Nanobody designs against an ABM domain-containing protein

Target, an ABM domain-containing protein: MAFVVAATWKAKEGEEKRVEETIRIMTPLSRAEEGNLFYQAQVSPEDPRTFFLYEQYVDEAGYEAHKATSYFQENVFDYIIEYLEERSVKTYTTIDV

Starting nanobody, numbered sequentially along the chain: QVQLQESGGGLVQAGGSLRLSCAASGSISSISSNGWYRQAPGKEREFVAAITRNGDTDYRDSVKGRFTISRDNAKNTVYLQMNSLKPEDTAVYYCAAGTRPDGRPKRYWGQGTQVTVSS

The two are predicted to dock like this:
């Protein structure tokens, strides 16, 4: 069973490159976390301002550790959110089959 | 430089409420986000809640629906309203302010306020 995070980041007009660059910084750092199982961001082919981040962690504690990292705080809370028109974060757990 | 002072901690029965305050002074115009963190004895400091300059909020899942972070810009004060408190919420609570002077991140921390929830 994995803890799933599905985040949508919609960049403010003209900020698409800033958001992509921030994702490029975050991705390898996030993938290196002991509790991270998967981390992949996508951009909408129909709206270049819309990014979708799909993440999986070993459990909820893994995701909470991710949010407690210095690079998450510095890049997300202290930086990129001001350049987003919309941010949503939804969480799930996998259905074991 | 940003200085942060927490207040409002104390002893409360399970199911009760507390409101923490975090007063900011100094170079407060540079603050891009505020947050609350907590640390119980023998455990690592953990994220509780954050509020950004544009008003977006984020919460630790275990406190969603019970805790609310807010900010009063006129008073330069950030609050954490804690409802339906549980013994596992017992910790020292720290407020934090994130800044990006000249594009470089720098974070400031308060000294902490004790919250104790008795069963």
């Amino acid at each position: 069973m994995a803890f799933v995070v599905a985040a949508t980041w919609k960049a403010k007009e003209g900020e698409e490159k800033r958001v992509e660059e921030t994702i490029r910084i975050m991705t390898p750092l996030s993938r290196a976390e002991e509790g991270n199982l998967f981390y992949q961001a996508q951009v909408s082919p129909e709206d270049p301002r819309t990014f979708f981040l799909y993440e999986q962690y070993v459990d909820e504690a893994g995701y909470e550790a991710h949010k407690a990292t210095s690079y998450f705080q510095e890049n997300v809370f202290d930086y990129i959110i001001e350049y987003l028109e919309e941010r949503s974060v939804k969480t799930y757990t996998t259905i074991d089959v | 430089q940003v200085q942060l002072q927490e207040s409002g901690g104390g002893l409360v029965q399970a199911g009760g409420s507390l409101r923490l305050s975090c007063a900011a002074s100094g170079s407060i115009s540079s603050i891009s986000s505020n947050g609350w963190y907590r640390q119980a004895p023998g455990k690592e400091r953990e994220f509780v809640a954050a509020i950004t300059r544009n008003g977006d909020t984020d919460y630790r899942d275990s406190v969603k629906g019970r805790f609310t972070i807010s900010r009063d810009n006129a008073k330069n004060t950030v609050y954490l309203q804690m409802n339906s408190l549980k013994p596992e919420d017992t910790a020292v609570y720290y407020c934090a302010a994130g800044t990006r002077p000249d594009g470089r991140p720098k974070r400031y921390w308060g000294q902490g306020t004790q919250v104790t929830v008795s069963s």

All structures here were computed rather than measured, so every effect on binding is a prediction.

1. The takeaway for N54W was that predicted binding deteriorated sharply. Asn54, in the binder's CDR2, had only grazed target Ile81 and Glu82, and with tryptophan there the nanobody could not be placed reliably. The large ring may have been too bulky for this edge of the interface.

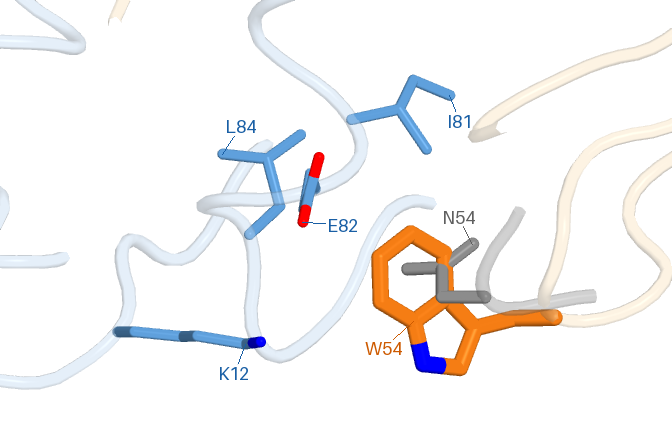
N54W, with the old side chain in gray, the new one in orange, and target Lys12, Ile81, Glu82 and Leu84 in blue. Throughout, dashed lines are the polar contacts of just the one model drawn; the text counts only contacts that most of the models share.

2. My guess from the model was that D58S greatly weakened binding. Asp58 in CDR2 had formed salt bridges with target Lys67 and Arg87 while resting against Phe77. The serine design had no dependable pose, probably because a small neutral hydroxyl could not replace a carboxylate between two positive charges.

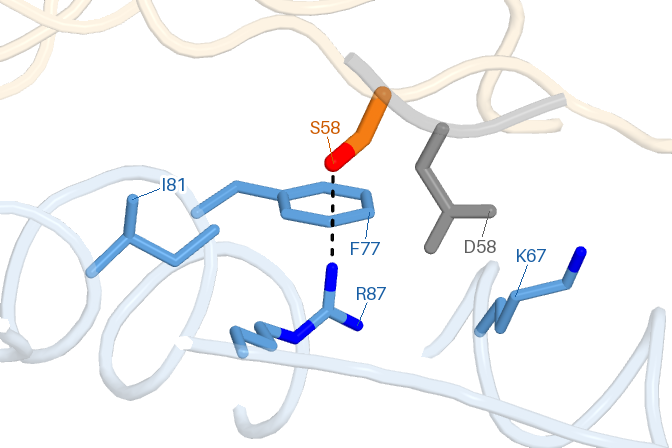
D58S beside target Lys67, Phe77, Ile81 and Arg87.

3. Carrying P105N, the modelled complex appeared less stable than the running best. Pro105 in CDR3 had lain against target Glu74, whereas the asparagine design's placement was uncertain. Proline restricts the backbone, so its loss may have loosened the loop.

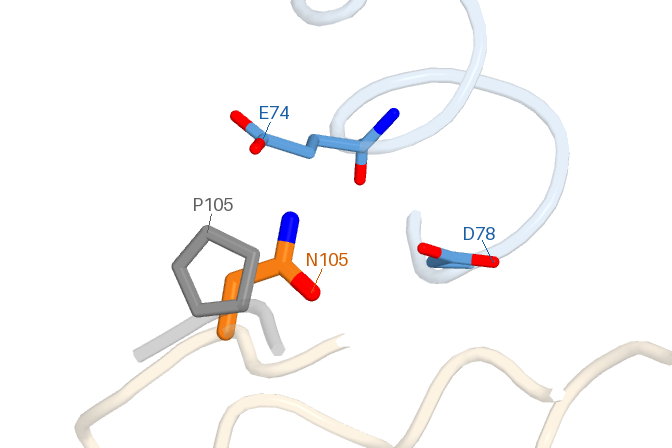
P105N with target Glu74 and Asp78.

4. The G98S and R107M double mutant was expected to bind far less avidly than the running best. In CDR3, Gly98 had just brushed target Asp78, while Arg107 had formed a salt bridge to it and both packed against and hydrogen-bonded to target Gln73. No trustworthy pose emerged. Lost polar contacts or crowding by serine could have been responsible, and the two were not separated.

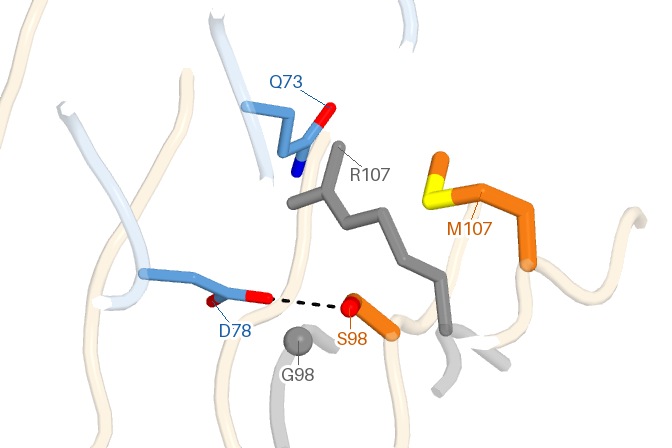
G98S and R107M near target Gln73 and Asp78.

5. P105H, when placed in the running best, shifted predicted binding very unfavorably. The binder's proline had packed against target Glu74, and histidine gave no settled arrangement to compare. Since asparagine had also fared poorly, the compact, rigid ring seemed to matter more than hydrogen-bonding ability.

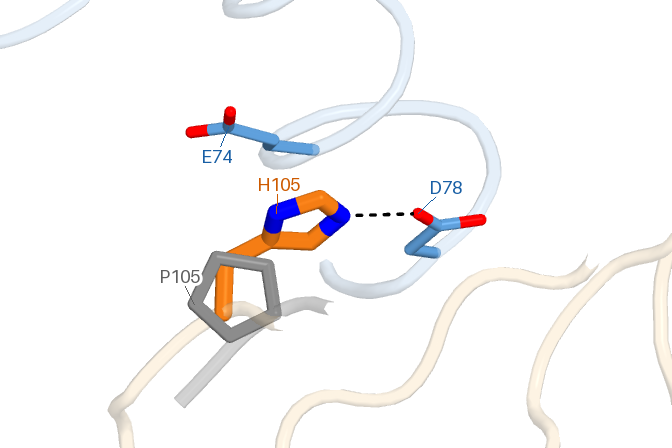
P105H alongside target Glu74 and Asp78.

6. The computed effect of R53E on binding, judged against the running best, was a large reduction. Arg53 in CDR2 had leaned on target Glu82 and formed a salt bridge with it. The new design could not be positioned reliably, plausibly because the reversed charge repelled that glutamate. The starting nanobody remained the running best.

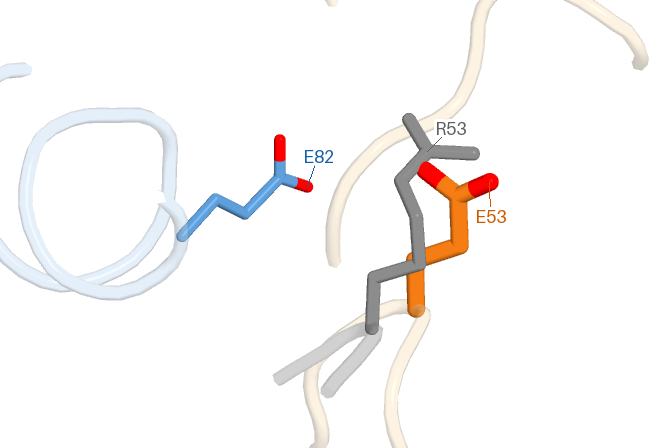
R53E and target Glu82.

7. For S32Y, the takeaway was that predicted binding improved. Ser32 in CDR1 had touched target Asp78 and hydrogen-bonded to its backbone. Tyrosine gave up that bond but packed against both Asp78 and Glu82, while binder Arg100 lost its packing on Asp78. The ring's broader coverage of the helical surface probably outweighed those losses, and this design became the running best.

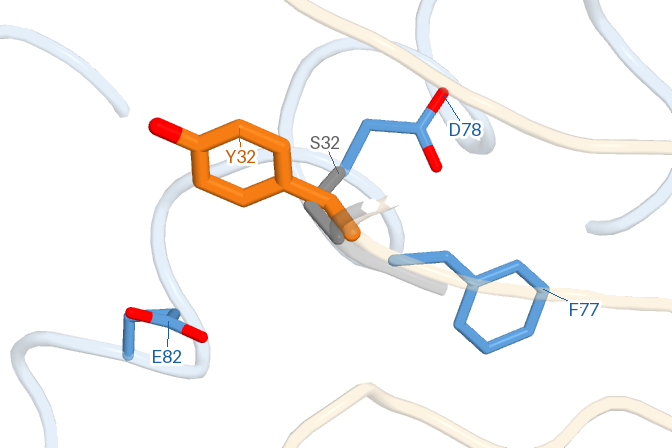
S32Y with target Phe77, Asp78 and Glu82.

8. My reading of the prediction was that R100E weakened binding severely. Arg100 in CDR3 had hydrogen-bonded to the backbone of target Glu74 and rested on Tyr79. The replacement left no credible pose. A glutamate side chain cannot donate that hydrogen bond, and its charge was probably unwelcome on this acidic stretch of the target.

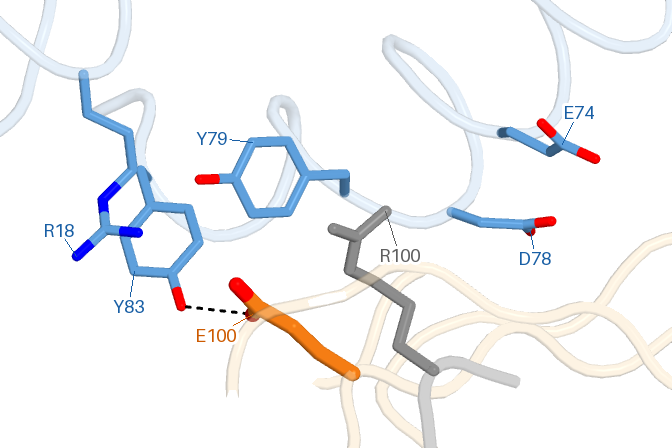
R100E among target Arg18, Glu74, Asp78, Tyr79 and Tyr83.

9. With Y32R and R107F, the modelled complex appeared much less stable than the running best. Binder Tyr32 had covered target Asp78 and Glu82, and binder Arg107 had engaged Gln73 and Asp78. The new contacts could not be established. Phenylalanine cannot make arginine's polar interactions, but losing the tyrosine may have contributed too.

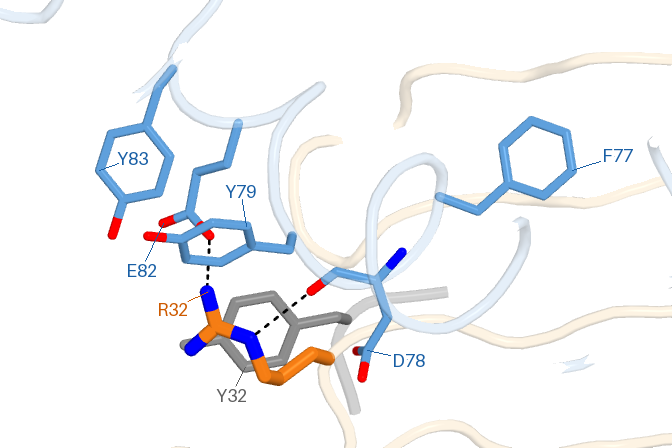
Y32R near target Phe77, Asp78, Tyr79, Glu82 and Tyr83.

10. The mutant bearing R53K and R107Y was predicted to bind much less avidly than the running best. Binder Arg53 had paired with target Glu82, and binder Arg107 with Asp78. The new pose was unresolved. Lysine preserved one positive charge while tyrosine removed the other, which made position 107 the likelier cause, although neither replacement was tested alone.

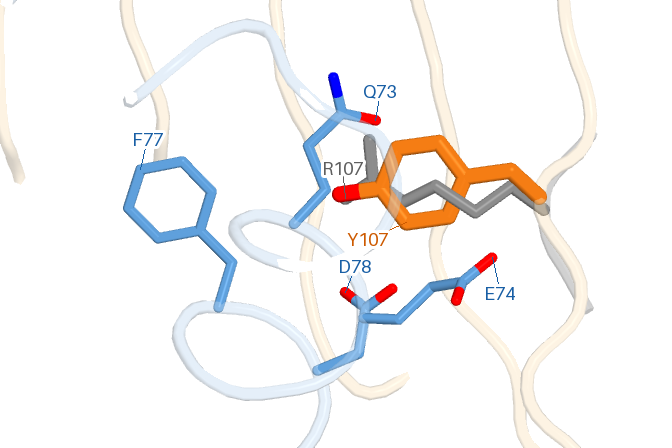
R107Y laid onto the earlier design's pose, with target Gln73, Glu74, Phe77 and Asp78.

11. T52I, introduced into the running best, shifted predicted binding favorably. Like the threonine before it, Ile52 in CDR2 packed against target Phe77 and Ile81, and neighboring binder Arg53 regained its packing on Glu82. A larger, wholly nonpolar side chain probably suited the two hydrophobic partners better than one bearing a hydroxyl. Ile52 was carried forward with Tyr32.

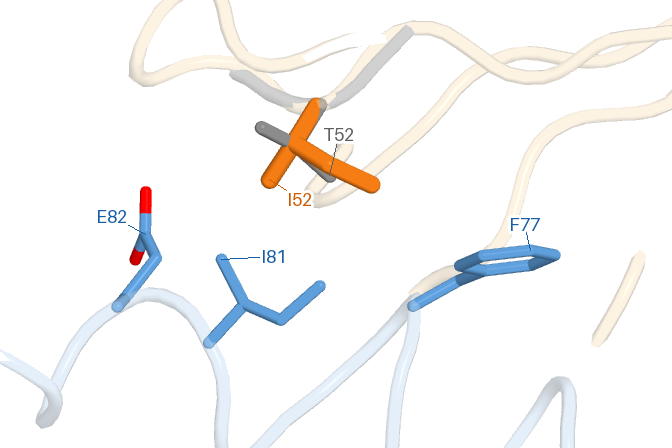
T52I beside target Phe77, Ile81 and Glu82.

12. The joint effect of R53G and D58E on predicted binding, judged against the running best, was an improvement. Binder Gly53 made no lasting contact, giving up arginine's salt bridge and packing with target Glu82. Binder Glu58 kept aspartate's salt bridges to target Lys67 and Arg87 and its contact with Phe77, perhaps at a more comfortable reach. In the framework, Tyr37 gained contact with target Ala68 as binder Phe47 lost it, and binder Glu44 met target Ala65 but approached the like-charged Glu34. In CDR1, Tyr32 lost its packing on target Glu82, as did Ser33 on target Phe77. Both replacements entered the running best, though this comparison alone could credit neither.

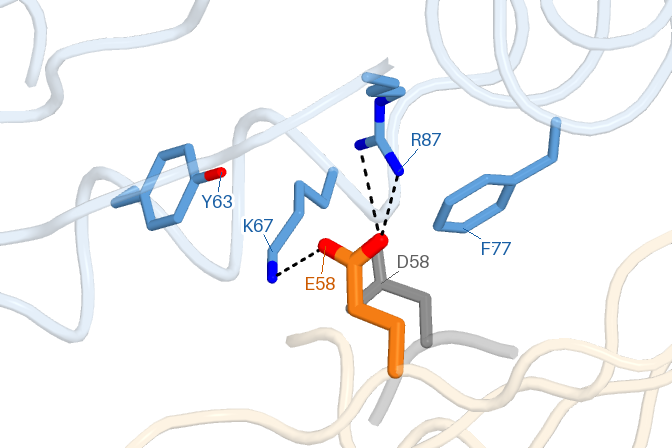
D58E with target Tyr63, Lys67, Phe77 and Arg87.

13. The takeaway for E58D was a steep deterioration in predicted binding. Binder Glu58 had bridged target Lys67 and Arg87, and shortening it by one methylene left the nanobody without a reliable placement. This reversal showed that glutamate mattered once Gly53 was present. Aspartate had made the same bridges in earlier designs, so its shorter reach may have sufficed only while binder Arg53 supplied another anchor.

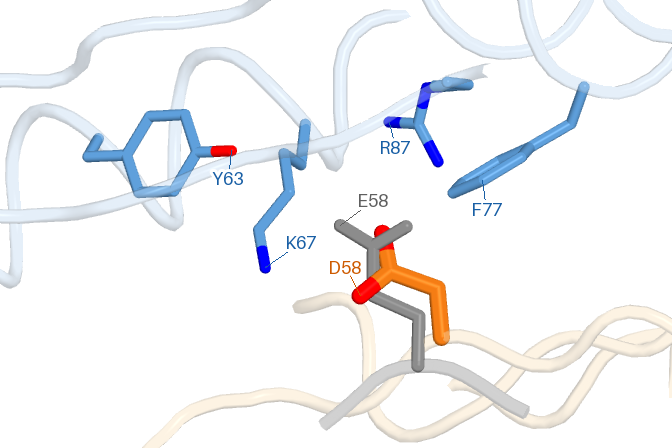
E58D among target Tyr63, Lys67, Phe77 and Arg87.

14. My guess, going by the model, was that Y32P weakened binding greatly. Binder Pro32 still touched target Asp78, as tyrosine had. Elsewhere, binder Ser33 regained target Phe77 and binder Arg60 paired with Glu64, but framework Tyr37 and Glu44 lost their packing on target Ala68 and Ala65, and binder Asp61 neared the like-charged Glu60. These mixed changes did not explain so large a drop, and proline may have strained CDR1.

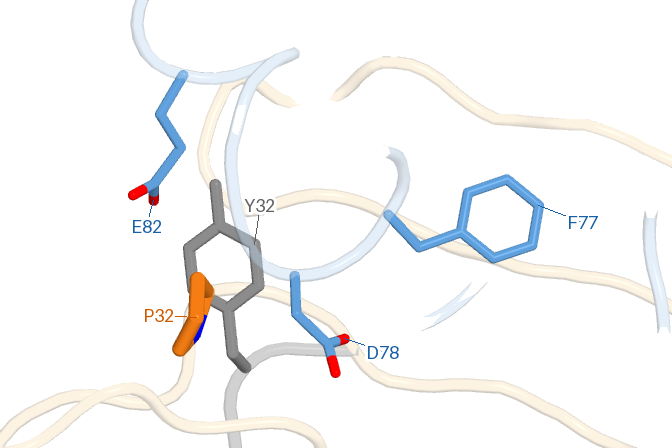
Y32P next to target Phe77, Asp78 and Glu82.

15. Carrying E58I, the computed complex appeared far less stable than the running best. Binder Glu58 had combined two salt bridges with packing on target Phe77, and the isoleucine design found no convincing pose. A hydrocarbon side chain might have suited the ring, but it presumably left target Lys67 and Arg87 without their countercharge.

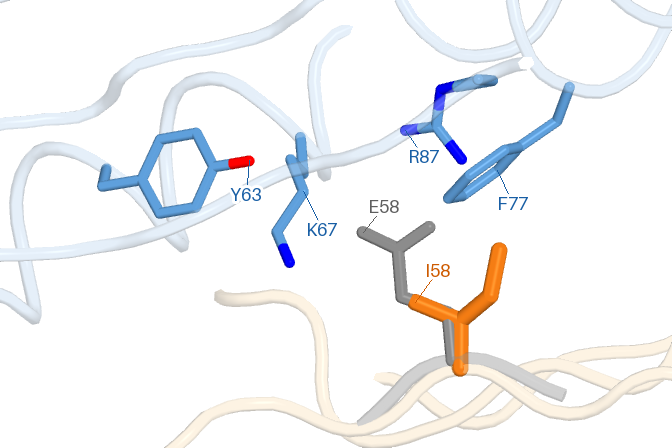
E58I superimposed on the earlier design's pose, with target Tyr63, Lys67, Phe77 and Arg87.

16. The S33R mutant was expected to bind the target far less avidly than the running best. Ser33 in CDR1 had hydrogen-bonded to target Asp78, and with arginine the binding geometry became uncertain. Although the new charge complemented the aspartate, the long side chain probably did not fit where a small hydroxyl had.

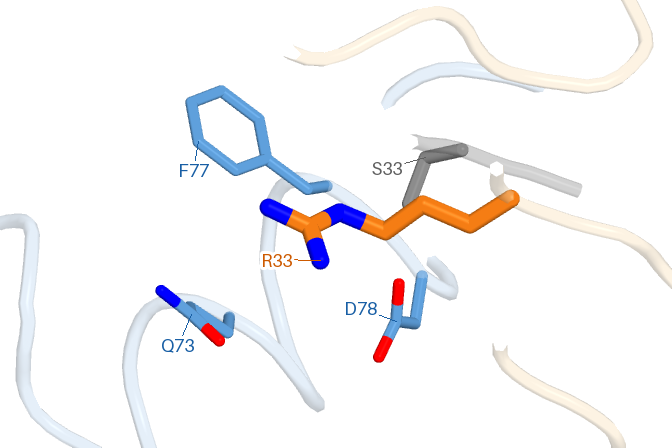
S33R near target Gln73, Phe77 and Asp78.

17. E58Q, when placed in the running best, caused a large unfavorable shift in predicted binding. The binder's glutamate had paired with target Lys67 and Arg87, whereas glutamine yielded no well-defined complex. Because the two side chains are nearly the same size, the result suggested that length was insufficient without the negative charge.

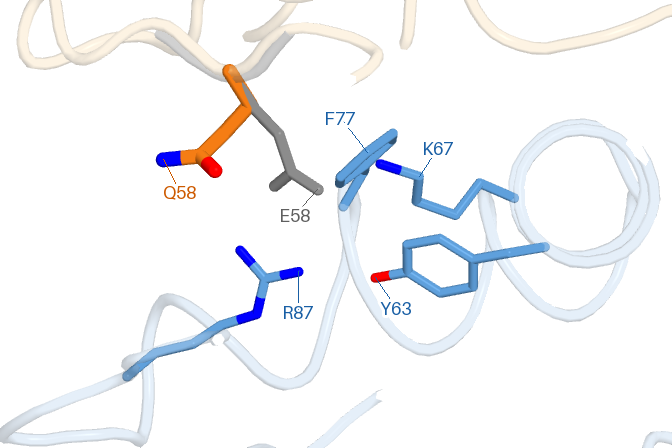
E58Q overlaid on the earlier design's pose, with target Tyr63, Lys67, Phe77 and Arg87.

18. Judged against the running best, the modelled effect of G98D on binding was a large reduction. Binder Gly98 had made only glancing contact with target Asp78, and the new design could not be placed with confidence. Aspartate probably added both bulk and a repelling charge beside that acidic residue.

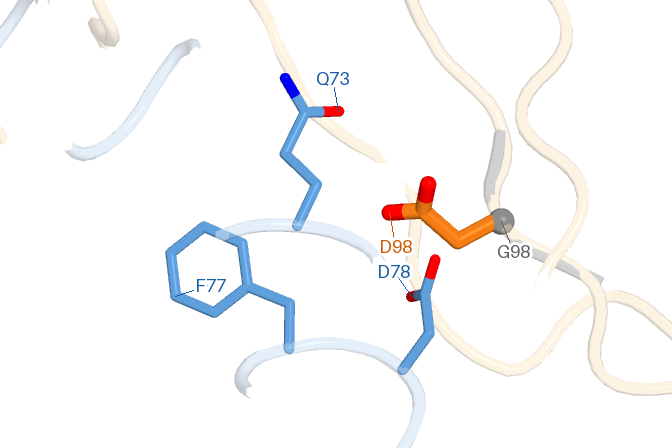
G98D laid onto the earlier design's pose, with target Gln73, Phe77 and Asp78.

19. The takeaway for Y32T was that predicted binding deteriorated greatly. Binder Thr32 exchanged tyrosine's packing on target Asp78 for a hydrogen bond to its backbone, like the one serine had made. Binder Ser33 and Phe47 regained packing on target Phe77 and Ala68, respectively. However, binder Tyr37 lost its Ala68 contact and its hydrogen bond to Gln73, and binder Asp61 approached target Glu60. Aromatic packing again seemed worth more at position 32 than a backbone hydrogen bond, and Tyr32 was retained.

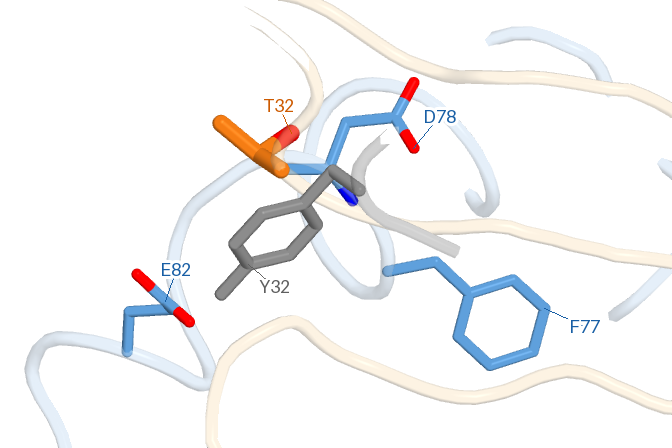
Y32T beside target Phe77, Asp78 and Glu82.

The best overall was design 12, which carried S32Y, T52I, R53G and D58E. Its interface was modelled with confidence, and its predicted binding was far better than that of the starting nanobody.

Final sequence: QVQLQESGGGLVQAGGSLRLSCAASGSISSIYSNGWYRQAPGKEREFVAAIIGNGDTEYRDSVKGRFTISRDNAKNTVYLQMNSLKPEDTAVYYCAAGTRPDGRPKRYWGQGTQVTVSS

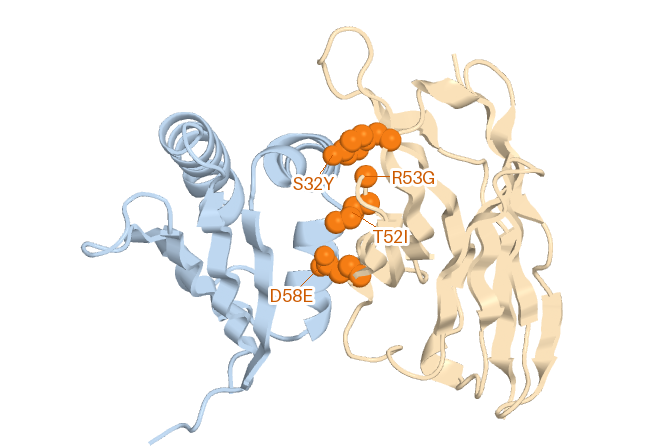
The whole final complex, with the target in pale blue, the binder in pale orange and the side chains that differ from the start as orange spheres.

On this largely helical site, the predictions favored nonpolar packing around target Phe77 and Ile81, flanked by matched charges. Binder Phe47, Ala50 and Ile52 covered Phe77, with isoleucine also reaching Ile81 and preferred to threonine. Binder position 58 called for glutamate facing target Lys67 and Arg87, where both charge and length appeared to count. With that glutamate in place, binder position 53 tolerated glycine.

Around target Asp78, the models preferred a binder with aromatic Tyr32, small hydrogen-bonding Ser33, minimal Gly98 and rigid Pro105. They also favored keeping binder Arg100, which paired with target Glu82 in the final complex, and probably Arg107, although it was only ever replaced alongside another residue. The framework contributed contacts too, none tested by replacement: Tyr37 and Trp109 met target Gln73, while binder Glu46, Arg60, Asp61 and Ser62 lay along the helix bearing target Glu60 and Glu64.

The predictions argued against acidic side chains at binder positions 53, 98 and 100, neutral ones at 58, arginine at 33 and tryptophan at 54. They likewise disfavored proline or threonine at 32, and asparagine or histidine in place of Pro105.